# Mutations in a nanobody designed against carbon monoxide dehydrogenase

Target, carbon monoxide dehydrogenase from Chloroflexota (possibly a single domain): MTIRNPSVIWFRYLGGHGYGDITRNATGMKINGSYKLPADPETVWAILLDPDALAKSIPGAQSFTPAGDDAYEVDLSVGVAAIRGNYSGRVEVTDQQPTSSFRLLVEGKGAKGAVNGSALFTLSQGKPGETVVDVEGGGEVAGLFSRVGQRLLGGVAKLLMKQFFGGMKKQVQARVEAAAG

Starting nanobody: EVQLVESGGGLVEAGGSLRLSCVASGLTSSIKAMAWFRQVPGQEREFVSHIWWSSGSTYYADSVKGRFTISRDNAKNAMYLQMNELKPDDTAVYYCAAARDALDTDDIEVLMEFWGQGTQVTVSS

Predicted complex (target, then binder):
Amino acid sequence: MTIRNPSVIWFRYLGGHGYGDITRNATGMKINGSYKLPADPETVWAILLDPDALAKSIPGAQSFTPAGDDAYEVDLSVGVAAIRGNYSGRVEVTDQQPTSSFRLLVEGKGAKGAVNGSALFTLSQGKPGETVVDVEGGGEVAGLFSRVGQRLLGGVAKLLMKQFFGGMKKQVQARVEAAAG
Amino acid sequence: EVQLVESGGGLVEAGGSLRLSCVASGLTSSIKAMAWFRQVPGQEREFVSHIWWSSGSTYYADSVKGRFTISRDNAKNAMYLQMNELKPDDTAVYYCAAARDALDTDDIEVLMEFWGQGTQVTVSS
């Protein structure tokens, strides 16, 4: 099955700018990327959905706490330029098609503003022993983040995804090594 | 908490030279990179050059290679852009920018956290 509406998001911006209110100046952004991981799709699937691997791969993760079925509360300390700061938020995995695709829903809030979004992750066979993971998605940002242009926000998102998949590659390598020994 | 002040812009004839300066103040020990960008009204901001602060390694946009030279003076917390063989196409507002991150990226602009107000460079012909 194909995910037909990858831009569906909804959100709720958790208050935190003084009054705890939902603020308004949202700016949309799009992201995409393609990443290679050194294992077959079944192995990569298991690791991408493993909470321990996720916690170790998310840039700046300080805590990663179960909050229901396939959902997590997250505290982050992000060290990237325009979005540098501390964030709290929620990550949820939905629309799973085992070994093929899933959707990640993200919301977060910090002193500079709020973000919500979703991304479709699609796995396919690369070379033998290799999986290609394609990511496509987008989101909305609010607060001070609305001053940052769409192209620049996309560049930041791409940098964070590169860091995430770098961490995931280490997790895949560790799992493959442990299975061999 | 880093402030950047550009100077050195102005009007110059094609083929001429200008030297731009950018002085950083505030929490300057946090700076990992500085860069020059330029913008023509109605167009996206364009990368010109950057320098990694610790190593002194430099990078240039293809459009300015061989004509522009970026340099730094760590003691003065200053960055310079020597612009030679100026062309009408170099006319723009030039911005100084600084980053606290040393992350590897294809787009150095994503690291730039602090920006100056810009200085106008106009090249007549």

The target site comprised a helical stretch from Arg151 to Gln163, mixing basic and nonpolar side chains, and a loop from Val80 to Arg84. The nanobody met it through CDR3 and framework Glu44, which paired with target Arg151. Numbering is sequential along each chain, and mutations are in the binder's CDR3 unless noted. All structures and binding outcomes here were computed, and none was measured.

## 1. D107S/E109I/V110D

Binder Asp107 and Glu109 formed salt bridges with target Arg151, Glu109 also touched Leu152, and Val110 rested on Gly155 and Val156. Against the starting design, the predicted advantage went to the unmutated binder. The mutant had no reliable pose, plausibly because it removed two partners of Arg151 and put a charge on a nonpolar surface.

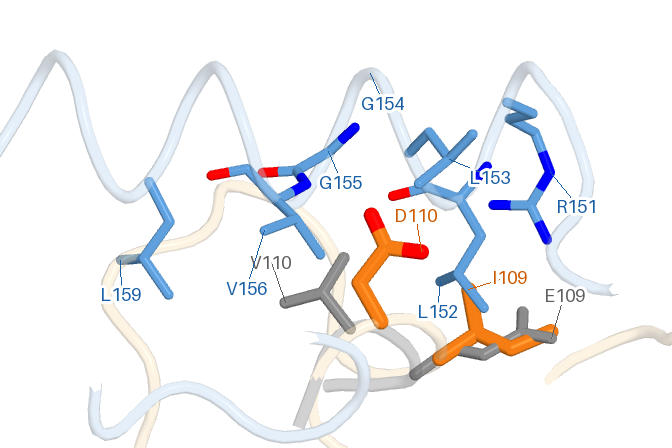
V110D and E109I overlaid on the earlier pose near target Arg151, Leu152 and Val156, with old side chains gray, new ones orange and target residues blue. Each close-up shows one of several predicted models, with close polar atoms joined by dashes; a bond that most other predictions lack is treated as absent in the text.

## 2. R100V/D101L/D104Y

Binder Arg100 lay against the like-charged target Arg84, Asp101 paired with that arginine, and Asp104 grazed Leu159 and Lys162. Together the mutations tended to worsen predicted binding. The docking was uncertain, and losing two acids near basic target residues may have outweighed any relief of repulsion.

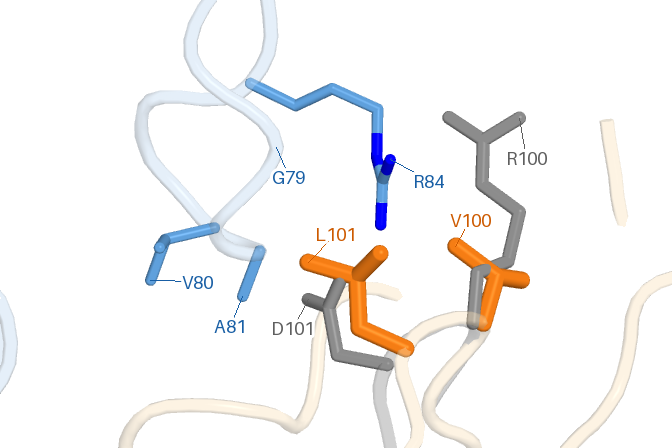
D101L and R100V overlaid on the earlier pose beside target Ala81 and Arg84.

## 3. S57K/R100L

Binder Ser57, in CDR2, had no persistent target contact, while Arg100 abutted target Arg84. With S57K/R100L, the model suggested, the binder might well bind more avidly, and this became the working design. Lys57 made no lasting contact and Leu100 only brushed Arg84. Reduced repulsion may have helped in this background, but neither mutation was tested alone.

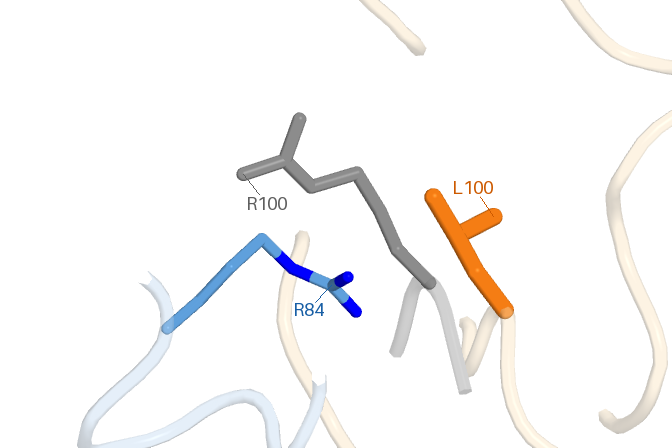
R100L beside target Arg84.

## 4. L103P/V110I

Binder Leu103 lay on target Leu159, and Val110 on Leu152, Gly155 and Val156. Carrying L103P/V110I, the modelled complex appeared less stable than the working design's. Pro103 kept its contact and Ile110 additionally reached Leu159, but binder Asp101 lost its salt bridge to target Arg84, suggesting an unfavorable shift of CDR3 in this background.

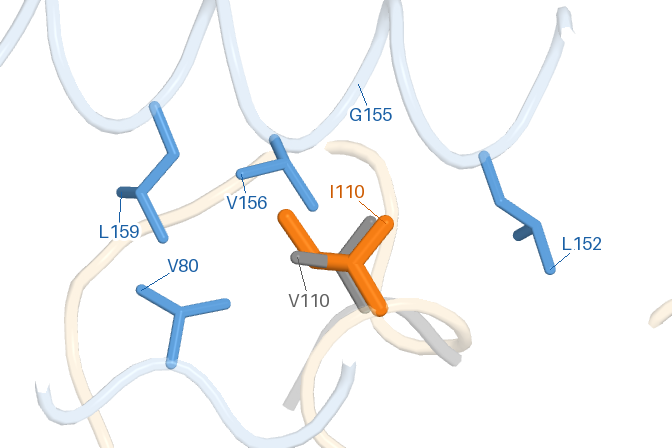
V110I among target Val80, Leu152, Val156 and Leu159.

## 5. D101F/D104V/L111I

In the working design, binder Asp101 and Asp104 paired with target Arg84 and Lys162 respectively, while Leu111 skimmed Ala81 and Leu159. The prediction was that binding went sharply down. No dependable pose emerged, perhaps because nonpolar side chains replaced two salt bridges at once.

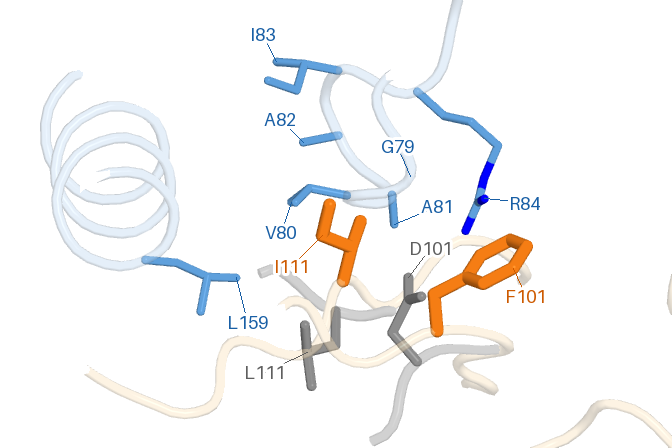
D101F and L111I overlaid on the earlier pose near target Ala81, Arg84 and Leu159.

## 6. L103P/D104K

Binder Leu103 touched target Leu159, and Asp104 bridged to Lys162. In predicted binding, the working design held the advantage. The mutant could not be placed with confidence. Reversing a charge while stiffening the neighboring backbone may have been too much for this version of CDR3.

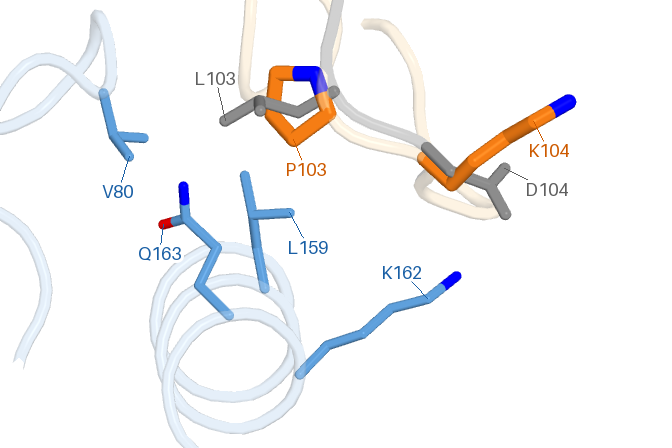
L103P and D104K overlaid on the earlier pose near target Leu159 and Lys162.

## 7. L100S/D107Y

Binder Leu100 had marginal contact with target Arg84, and Asp107 formed a salt bridge with Arg151. This pair tended to worsen predicted binding greatly. The pose was unresolved; the likelier cause was tyrosine, which is bulky and lacks a charge to offer Arg151.

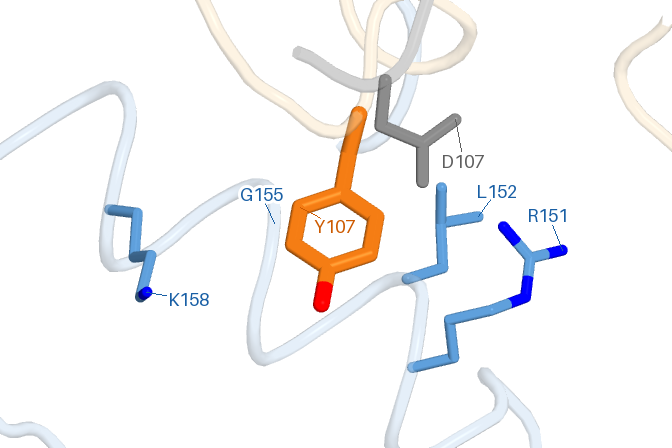
D107Y near target Arg151, Leu152 and Lys158.

## 8. D104E/D106P/V110Y

Binder Asp104 and Asp106 paired with target Lys162 and Lys158 respectively, and Val110 sat against the helix. With these mutations, the binder was predicted to bind far less avidly. No trustworthy pose was found. Proline removed an acid, and tyrosine was probably too large for the close approach at target Gly155.

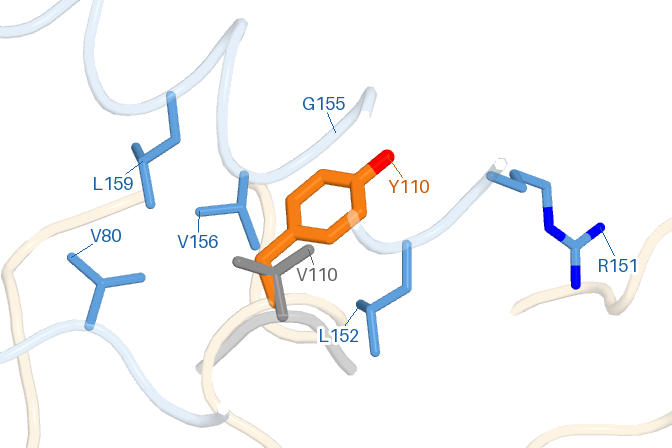
V110Y near target Leu152, Gly155 and Val156.

## 9. L100F/D106L

Binder Leu100 brushed target Arg84, and Asp106 bridged to Lys158. Carrying L100F/D106L, the computed complex appeared much less stable. Its geometry was uncertain, and loss of the Lys158 salt bridge was a plausible cause, although the added bulk of Phe100 could have contributed.

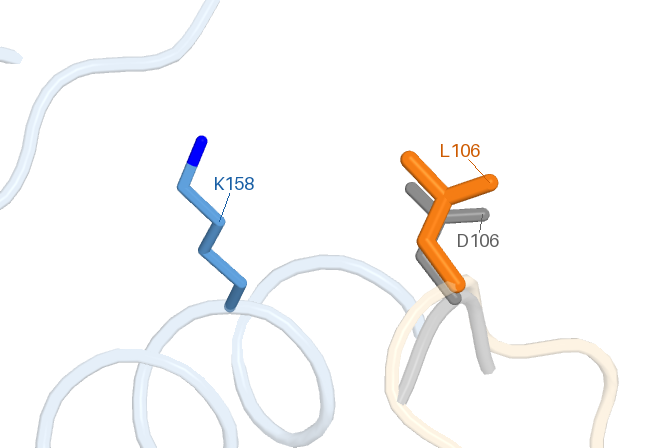
D106L beside target Lys158.

## 10. D101E/L103P/E109Q

Binder Asp101 paired with target Arg84, Leu103 touched Leu159, and Glu109 engaged Arg151 and Leu152. Predicted binding was steeply down, without a reliable pose. Glutamine preserves glutamate's shape but not its charge, so weaker attraction to Arg151 was one possible explanation.

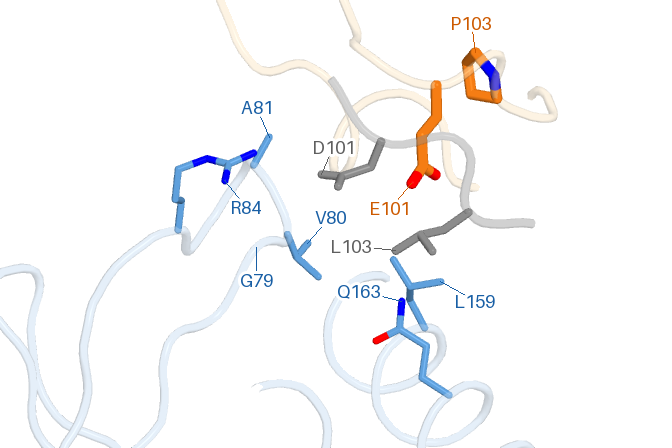
D101E and L103P near target Arg84 and Leu159.

## 11. D104K/D107E/V110I

Binder Asp104 bridged to target Lys162, Asp107 bridged to Arg151, and Val110 covered Leu152, Gly155 and Val156. The predicted advantage went to the mutant, which became the working design.

Lys104 gave up the salt bridge and only grazed target Leu159 and Lys162. The longer Glu107 kept its bridge and packed against Arg151 and Leu152. Ile110 extended its contacts to Val80 and Leu159 and formed backbone-to-backbone hydrogen bonds with Ala81 and Ala82. Binder framework Arg45 also gained a backbone hydrogen bond to target Arg151. This closer fit probably offset the lost charge pair. D104K and V110I had each appeared in poorer mutants, both times with L103P, so their effects seemed to depend on context.

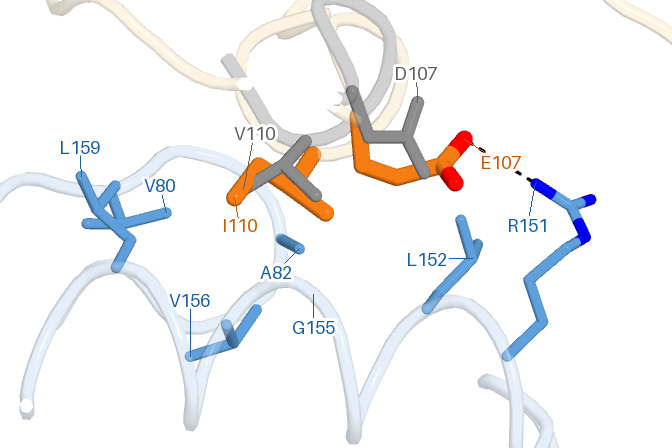
V110I and D107E near target Val80, Ala82, Arg151 and Leu152.

## 12. D101G/E107D/I110L

Binder Asp101 now only skimmed target Gly79, Val80, Ala81 and Arg84, while Glu107 held Arg151 and Leu152, and Ile110 spanned helix and loop. These mutations tended to worsen predicted binding severely, leaving the pose in doubt. Shortening Glu107 and moving the branch point of Ile110 may have undone the fit, and glycine may have loosened CDR3.

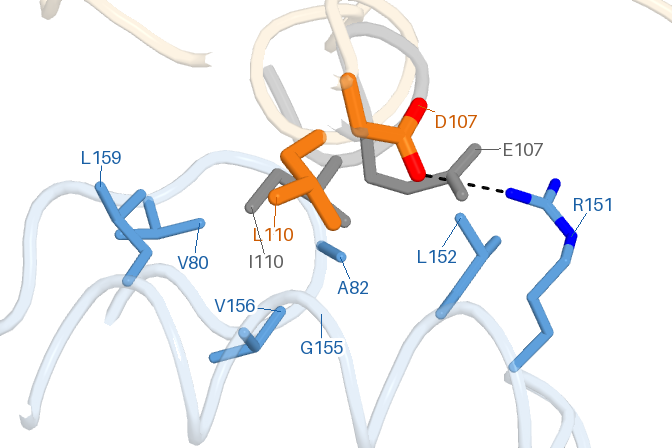
I110L and E107D near target Val80, Arg151 and Leu152.

## 13. K104I/D106N

Binder Lys104 lightly touched target Leu159 and Lys162, and Asp106 paired with Lys158. With K104I/D106N, the binder was expected to bind much less avidly. No convincing pose remained. Asparagine resembles aspartate in size, which pointed to the missing charge, although Ile104 was not excluded as a cause.

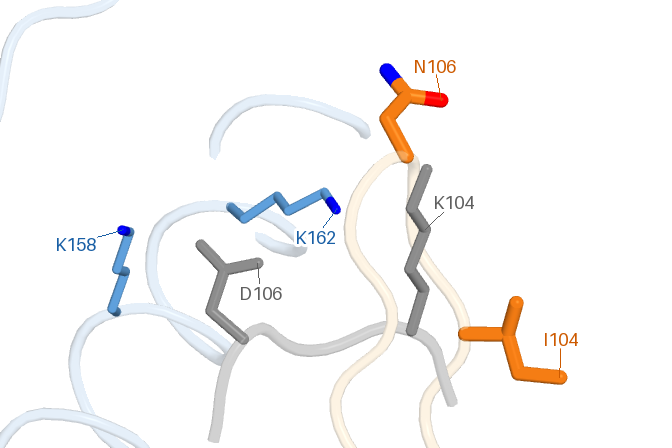
K104I and D106N overlaid on the earlier pose beside target Lys158 and Lys162.

## 14. D101L/I110Y/E113Q

Binder Asp101 skimmed the target loop, Ile110 spanned loop and helix, and Glu113 touched Ala81 and paired with Arg84. Carrying these mutations, the modelled complex appeared far less stable. The docking was unreliable, conceivably because tyrosine crowded the nonpolar patch while both acids near Arg84 were removed.

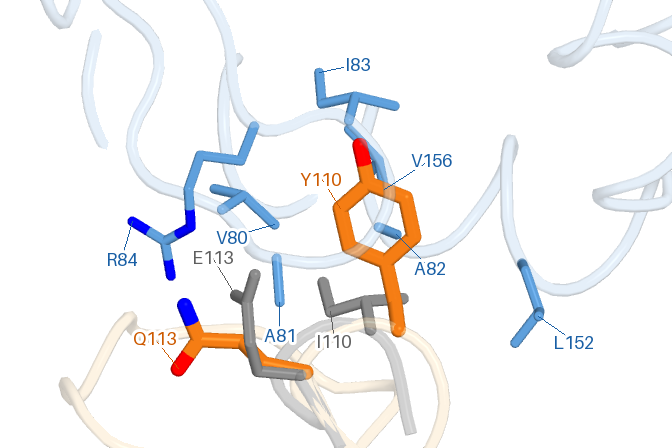
I110Y and E113Q overlaid on the earlier pose near target Val80, Ala81, Arg84 and Val156.

## 15. D101K/L103M/E109Q

Binder Asp101 lay near target Arg84, Leu103 touched Leu159, and Glu109 engaged Arg151 and Leu152. The computed verdict was a large drop in binding, with no settled pose. Adding a positive charge and removing two negative ones probably suited this basic site poorly.

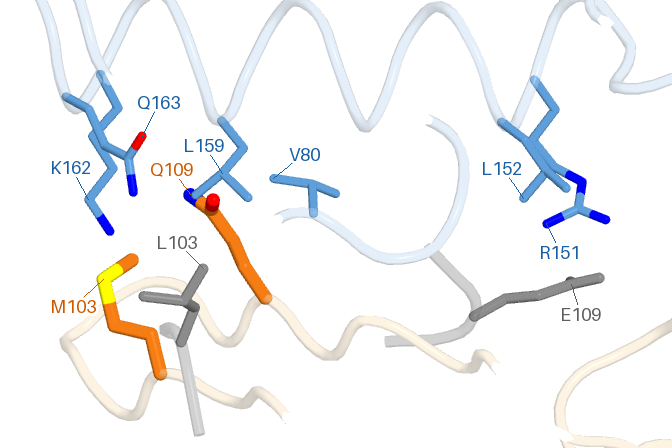
L103M and E109Q overlaid on the earlier pose near target Arg151, Leu152 and Leu159.

## 16. A33L/L100R/L103P

Binder Ala33, in CDR1, and Leu100 had no persistent target contacts, while Leu103 rested on target Leu159. The mutant won a large predicted advantage and became the working design.

Leu33 made no lasting contact, Arg100 returned close to the like-charged target Arg84, and Pro103 kept the Leu159 contact. Binder Glu113 lost its packing on target Ala81. These contacts did not explain the gain. The mutations may have shaped CDR3 favorably in this background, although proline had previously appeared only in poorer mutants.

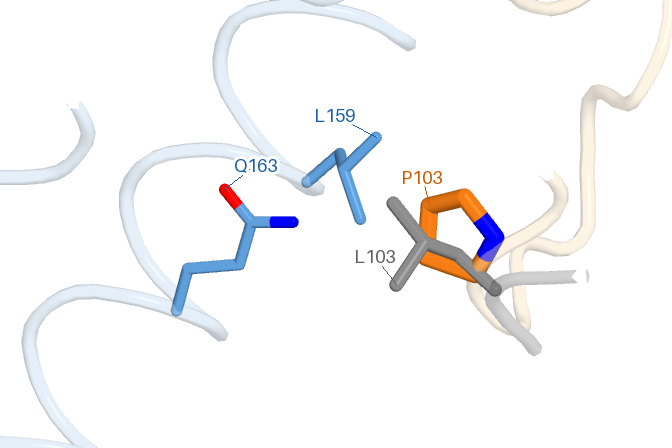
L103P near target Leu159 and Gln163, with the old binder overlaid on the new pose.

## The resulting design

The best design, from mutant 16: EVQLVESGGGLVEAGGSLRLSCVASGLTSSIKLMAWFRQVPGQEREFVSHIWWSSGKTYYADSVKGRFTISRDNAKNAMYLQMNELKPDDTAVYYCAAARDAPKTDEIEILMEFWGQGTQVTVSS

It carried A33L/S57K/L103P/D104K/D107E/V110I, with Arg100 restored. Its interface was confidently modelled, and its predicted binding was far better than at the start.

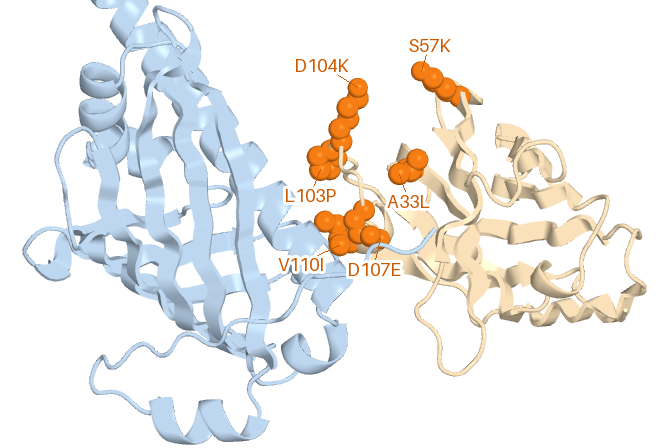
The final complex, with the target pale blue, the binder pale orange and side chains differing from the start as orange spheres.

## What the predictions favored

The predictions favored acidic side chains around a compact nonpolar anchor. Binder Glu44, Glu107 and Glu109 surrounded target Arg151, Asp106 met Lys158, and Glu113 met Arg84. The anchor, Ile110, packed between the target's helix and loop and hydrogen-bonded through its backbone to Ala81 and Ala82. Leucine or proline at binder position 103 covered target Leu159.

The changes to avoid were removing the charge at binder positions 106, 107, 109 or 113, and replacing the β-branched residue at 110 with aspartate, leucine or tyrosine. Every mutant replacing Asp101 also fared worse, whereas the acid at 104 was dispensable in the right background. Because mutations always came in groups, these preferences remain inferences, and those at positions 100, 103 and 104 seemed especially dependent on the rest of the binder.